# Nanobody substitutions against a polyketide cyclase

The target is a polyketide cyclase from Pseudomonadota.

Target sequence: MAKAENLVTSIRVEIDAPVALVWEVLTDFARYGEWNTFCPGLETTGRLGDMVHMQVRIPGTDQVIPVNEYLVAWEPERLLSWEQRPTDENKDAARRDQYLEALGPGRTRYFTTDLFLGLNAETIMREHGAWVKQGFDQVARDVKARAEALQAQRQASRN

Starting nanobody, numbered sequentially along the chain: QVQLQESGGGLVQAGGSLRVSCAASGRTLRNGAMAWFRQAPGKEREFLAAMLPDDIEVYGDSVRGRFTISRDYAKNSVDLQLDGLRPEDTAVYYCAALVVFSYKRLLSSYDYWGQGTQVTVSS

Every structure and outcome here reflects a computational model's view of the interface, not a laboratory measurement.

## 1. I56V and K104G

The binder's Ile56 (CDR2) rests on target Pro66. Its Lys104 (CDR3) pairs with target Asp114 and lies against Phe116, Trp131 and Val132. What happens when both shrink?

Prediction: The calculation disfavors this mutant, so the starting design remains the parent. Val56 still reaches Pro66, but Gly104 keeps only a backbone hydrogen bond to target His128. The emptied pocket is the likelier cause.

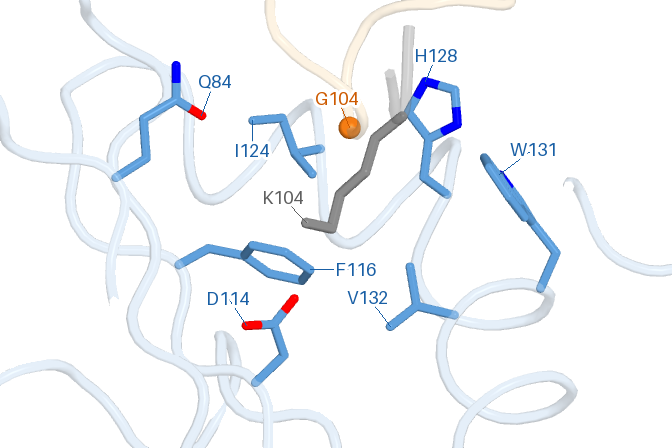
K104G near target Asp114, Phe116 and Trp131, with the old side chain gray, the new residue orange and target residues blue. In every panel, a dashed line is a polar contact in that particular model; a bond that most other predictions lack is treated as absent in the text.

## 2. L52F, R105Y and S108Y

Binder Leu52 touches target Ile65, Arg105 forms a salt bridge with target Asp92, and Ser108 grazes target His128. How do three aromatic rings fare?

Prediction: Binding is expected to diminish sharply. No reliable binding mode emerges, so crowding and the loss of Arg105's charge are only possible explanations.

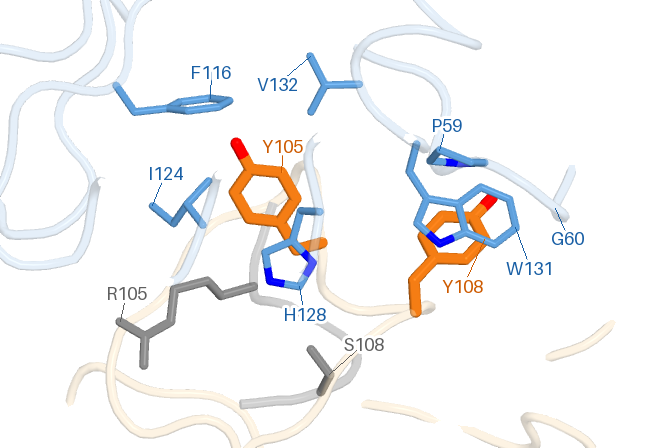
R105Y and S108Y with target Phe116, Ile124 and His128.

## 3. S108L

What if binder Ser108, at the edge of target His128, alone becomes leucine?

Prediction: The calculation is essentially indifferent, and the parent stays. Leu108 does settle against His128, but this peripheral contact seems to add little.

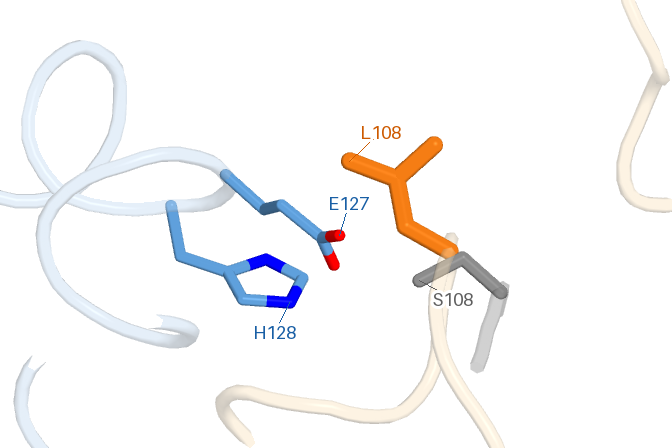
S108L beside target Glu127 and His128.

## 4. L107I

Binder Leu107 leans on Ile58 in a target loop. Does its isomer behave differently?

Prediction: The substitution is predicted to diminish binding and is dropped. Ile107 makes no consistent contact, and binder Arg105 leaves target Ile124. Branching next to the backbone may limit the side chain's reach.

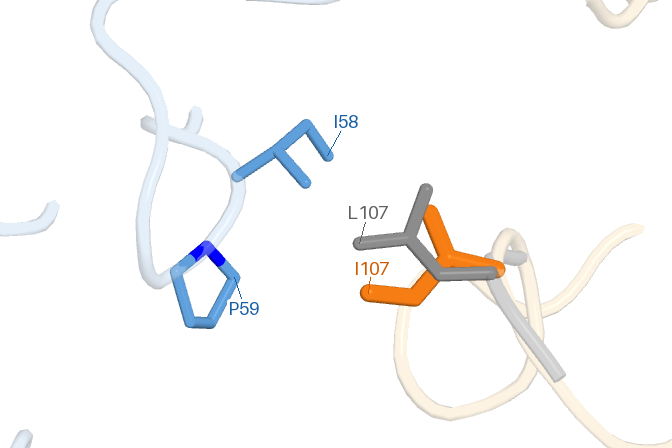
L107I beside target Ile58 and Pro59.

## 5. Y103L

Binder Tyr103 sits among target Phe38, Val56 and Val67. What does a smaller hydrophobic residue do here?

Prediction: This mutant is favored by the calculation and becomes the parent. Leu103 touches only target Val56. Binder Lys104 gains target Ile124, while binder Ser109 loses its hydrogen bond to target Glu127. The loop may sit more comfortably, though the contacts do not clearly explain the gain.

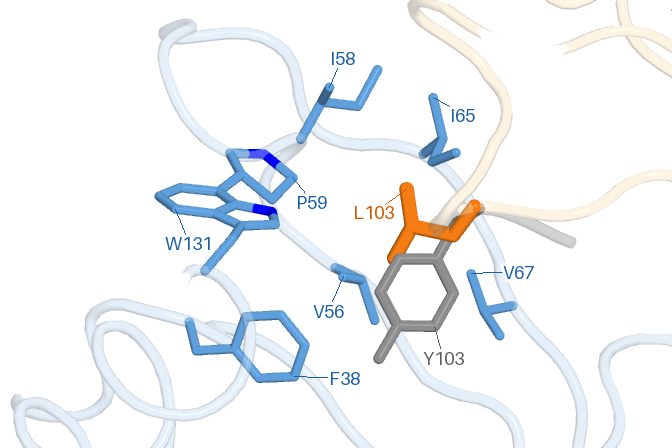
Y103L among target Phe38, Val56 and Val67.

## 6. L103Y and K104Y

Binder Leu103 contacts target Val56, while Lys104 pairs with target Asp114 amid Phe116, Ile124 and Val132. What follows if both become tyrosine?

Prediction: The pair is predicted to boost binding and is carried forward. Tyr104 hydrogen-bonds to Asp114 and fills the space among target Ala94, Phe116, Ile124, His128, Trp131 and Val132. Tyr103 meets target Phe38, Val56, Pro59 and Trp131 and bonds to the Arg57 backbone.

Only K104Y now differs from the start, so it accounts for the advantage over that design. Its ring probably suits the hydrophobic walls while its hydroxyl satisfies the aspartate.

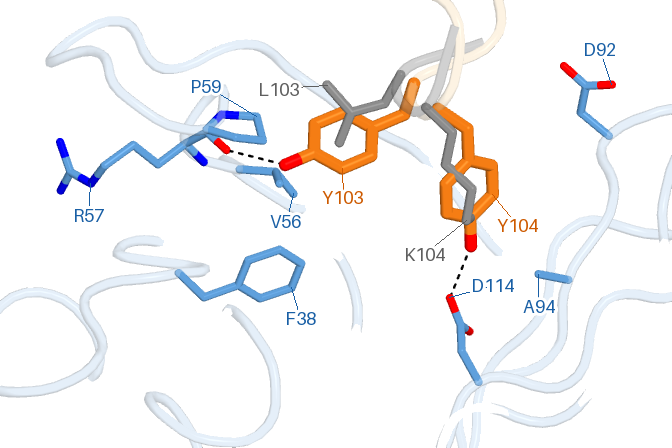
L103Y and K104Y with target Phe38, Val56, Arg57 and Asp114.

## 7. R27L, Y59A and Y103R

Binder Arg27 (CDR1) pairs with target Glu89, Tyr59 (CDR2) makes a backbone hydrogen bond with target Gln63, and Tyr103 lies against target Phe38, Val56 and Trp131. How does replacing all three turn out?

Prediction: The mutant is strongly disfavored, leaving the parent in place. Ala59 keeps the backbone bond, but Leu27 loses Glu89. Arg103 trades its old neighbors for target Val67 and a salt bridge with Glu69, which apparently cannot offset the losses.

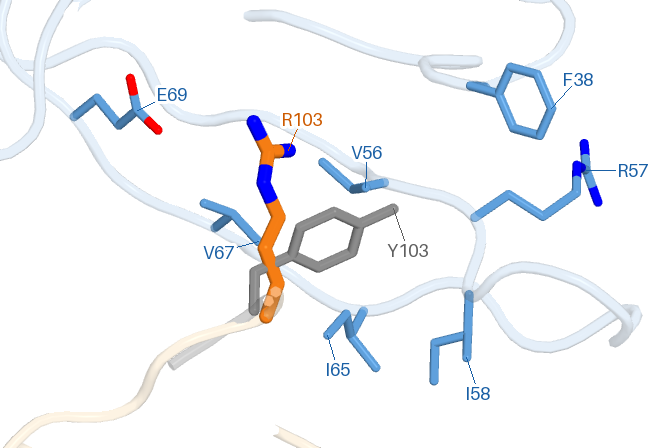
Y103R with target Phe38, Val56, Val67 and Glu69.

## 8. I56V, V100Y and L107R

Binder Ile56, Val100 and Leu107 touch target Pro66, Glu89 and Ile58, respectively. What is the effect of changing them together?

Prediction: The calculation favors the combination, making it the new parent. Each position keeps its partner and adds another on the target: Val56 reaches Ile65, Tyr100 reaches Asn90, and Arg107 hydrogen-bonds to the Pro59 backbone. Arginine's long stem can plausibly stand in for leucine while offering a polar tip, but no single substitution can be credited.

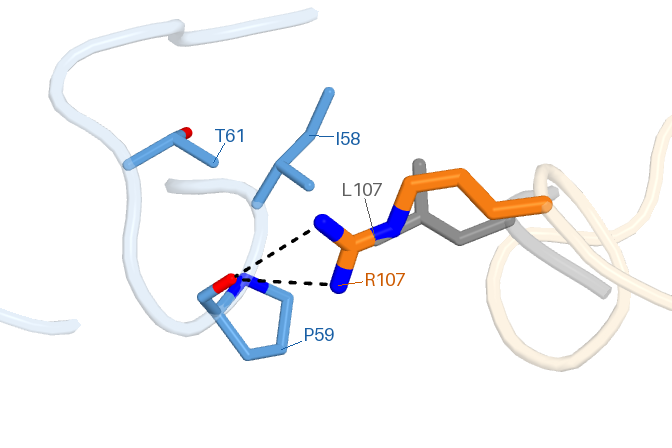
L107R beside target Ile58, Pro59 and Thr61.

## 9. Y103R, Y104R and R105F

Binder Tyr103 and Tyr104 occupy the largely hydrophobic hollow around target Trp131, and Arg105 pairs with target Asp92. What if charges and rings trade places?

Prediction: A large drop in binding is computed, and the mutant is discarded. The nanobody shifts: Arg104 pairs with target Glu69 and Asp114, Phe105 takes over much of Tyr104's site, and Arg103 only brushes target Ile65. Binder Phe101 and Arg107 lose their contacts, suggesting that the rearrangement costs more than the new salt bridges provide.

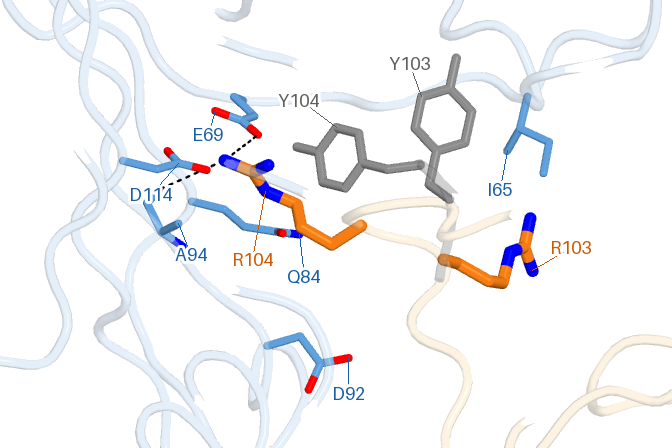
Y103R and Y104R near target Ile65, Glu69 and Asp114, with the old binder laid onto the new pose.

## 10. Y59H and L106R

Binder Tyr59 bonds through the backbone with target Gln63, and Leu106 covers target Ile58. How do histidine and arginine compare?

Prediction: The calculation strongly prefers the parent. Arg106 still touches Ile58, but the binder moves, His59 disengages, and framework Arg64 loses its salt bridge with target Asp62. New contacts with target Pro66 and Asn68 seem insufficient, and either substitution could be responsible.

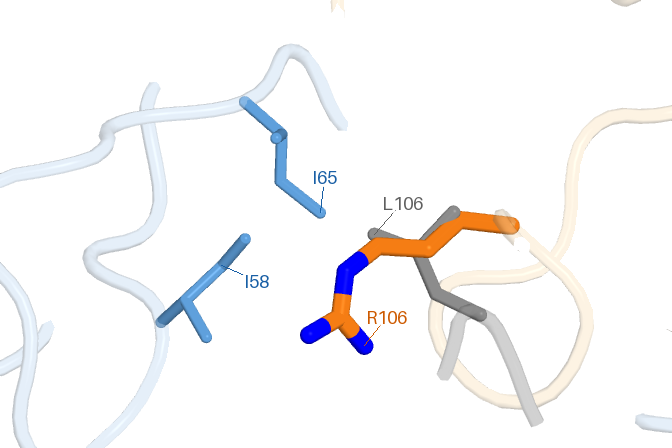
L106R with target Ile58 and Ile65.

## 11. Y104K

Binder Tyr104 hydrogen-bonds to target Asp114 inside the pocket lined by Phe116, Trp131 and Val132. What does restoring lysine do?

Prediction: This substitution alone is predicted to diminish binding greatly, so tyrosine stays. Lys104 forms a salt bridge with Asp114 but misses target Ala94, Ile124 and His128. Filling the pocket appears to matter more than pairing charges.

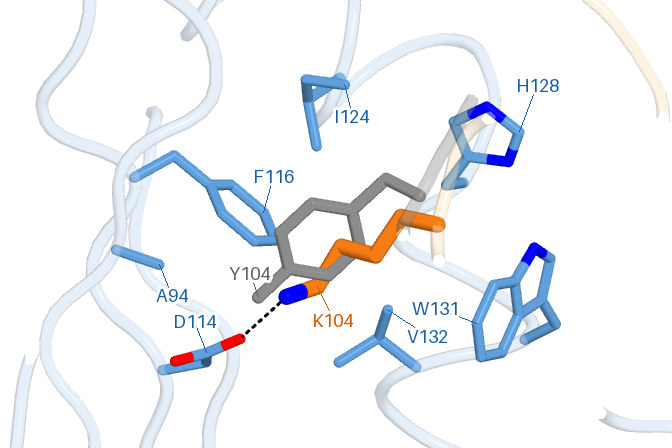
Y104K among target Asp114, Phe116, Trp131 and Val132.

## 12. S102T

Binder Ser102 hydrogen-bonds to target Asp92. What difference does one added methyl group make?

Prediction: Threonine is disfavored and is not kept. The bond to Asp92 survives, so the local contacts give no explanation. A small displacement may be involved, since binder Tyr104 stops resting on target His128 and binder Val56 leaves target Ile65.

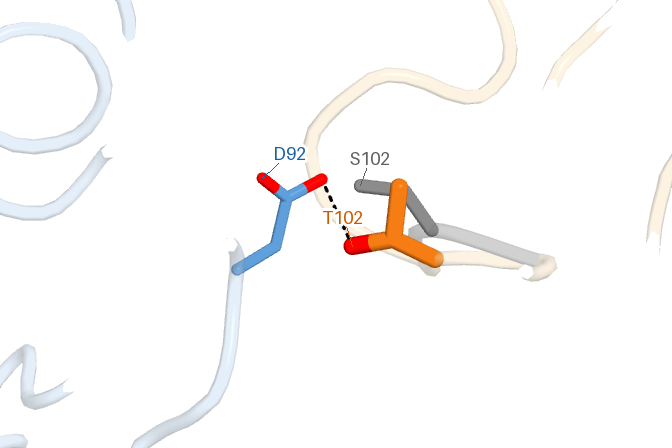
S102T beside target Asp92.

## 13. Y59W and Y104I

Binder Tyr59 adjoins target Gln63, and Tyr104 fills the pocket at target Asp114. How do tryptophan and isoleucine fare in their places?

Prediction: Modelled binding falls steeply, and the parent is retained. The nanobody repositions, with Trp59 disengaged and Ile104 out of the pocket, skimming target Ile65. Isoleucine lacks tyrosine's reach and hydroxyl, a plausible cause, although Trp59 may contribute.

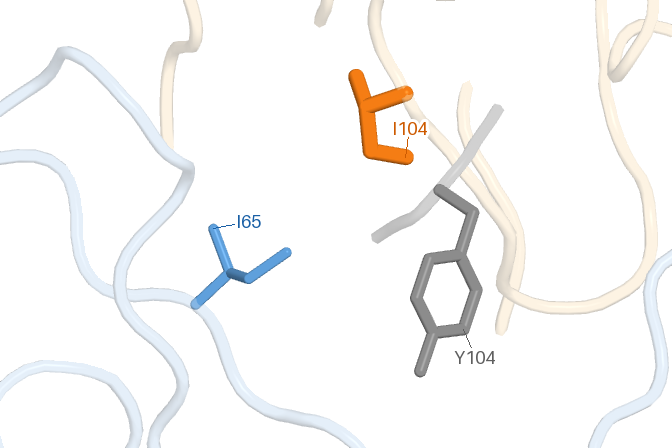
Y104I near target Ile65, with the old binder laid onto the new pose.

## 14. F101L and L106D

Binder Phe101 rests on target Ile65, and Leu106 on target Ile58. What comes of shrinking one and charging the other?

Prediction: Heavily disfavored by the calculation, this mutant is set aside. The model cannot place it with confidence. A carboxylate would be a poor partner for Ile58, but the two effects cannot be separated.

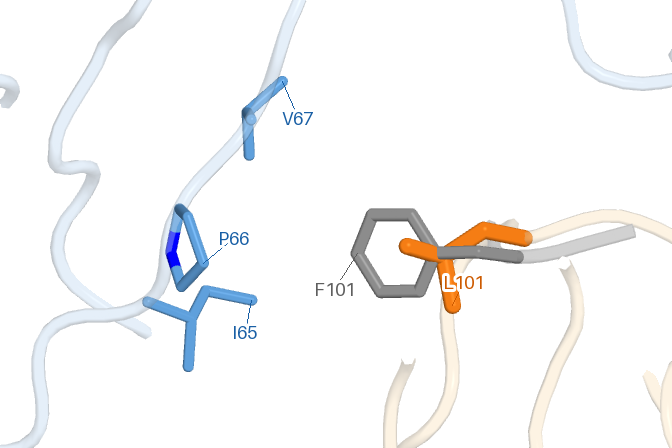
F101L near target Ile65, Pro66 and Val67, with the mutant laid onto the parent's pose.

## 15. Y103D and R105Q

Binder Tyr103 contacts target Phe38, Val56 and Trp131, while Arg105 pairs with target Asp92. What do aspartate and glutamine bring?

Prediction: They are expected to diminish binding severely and are not adopted. No dependable complex forms in the model. Aspartate probably suits the hydrophobic patch badly, and neutral glutamine cannot make the salt bridge.

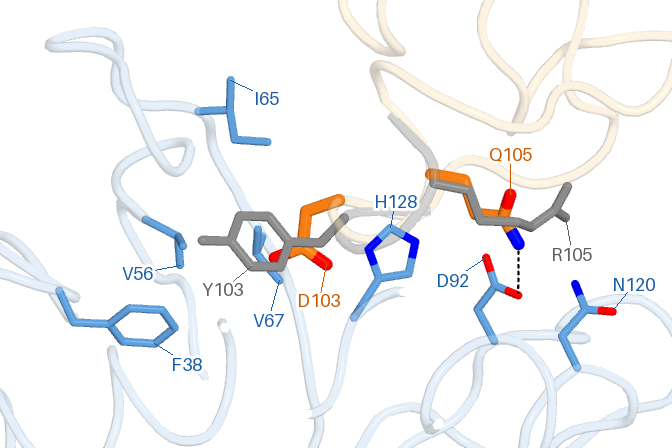
Y103D and R105Q with target Phe38, Val56 and Asp92.

## 16. Y100T and Y104K

Binder Tyr100 lies on target Glu89 and Asn90, and Tyr104 sits between target Asp114 and Trp131. What results from threonine and lysine here?

Prediction: The calculation disfavors this mutant by a wide margin. Thr100 scarcely reaches Glu89, and Lys104 pairs with Asp114 but touches less of the pocket. Y104K alone gives a large predicted loss, so the share of Y100T is unclear.

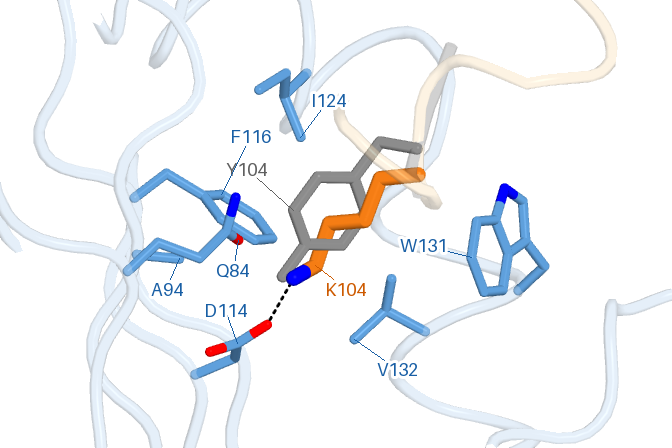
Y104K with target Asp114, Phe116 and Trp131.

## What the predictions favor

The best design is mutant 8, which carries I56V, V100Y, K104Y and L107R. It is strongly favored over the start, and its interface is modelled with confidence.

Final sequence: QVQLQESGGGLVQAGGSLRVSCAASGRTLRNGAMAWFRQAPGKEREFLAAMLPDDVEVYGDSVRGRFTISRDYAKNSVDLQLDGLRPEDTAVYYCAALVYFSYYRLRSSYDYWGQGTQVTVSS

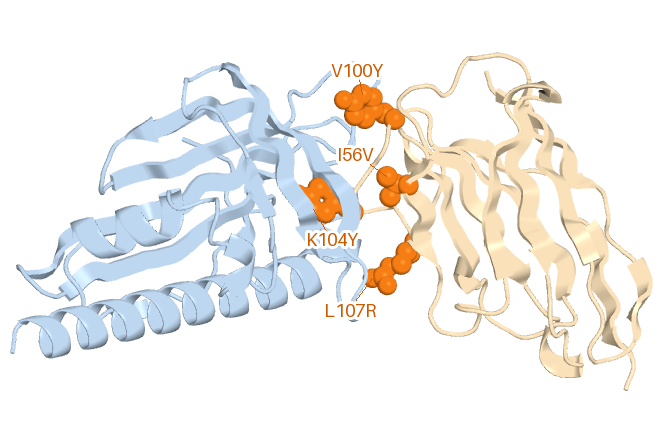
The final complex, with the target pale blue, the binder pale orange and side chains that differ from the start as orange spheres.

The predictions most clearly favor tyrosine at binder position 104, filling the target's Phe116, Trp131 and Val132 pocket and hydrogen-bonding to Asp114. Position 103 suits a hydrophobic or aromatic side chain, with leucine preferred to tyrosine when Lys104 is its neighbor.

Around this core, the best design covers target Ile58, Ile65 and Pro66 with binder Leu52, Val56, Val58, Phe101, Leu106 and the stem of Arg107, and lays Tyr100 on target Glu89 and Asn90. Binder Arg27, Arg64 and Arg105 pair with target Glu89, Asp62 and Asp92, respectively, and Ser102 also bonds to Asp92.

The calculations argue against lysine at 104, threonine at 102 and isoleucine at 107. Mutants that charge 103 or 106, shrink 104, or replace Tyr59 or Arg105 also fare poorly, though always alongside other substitutions.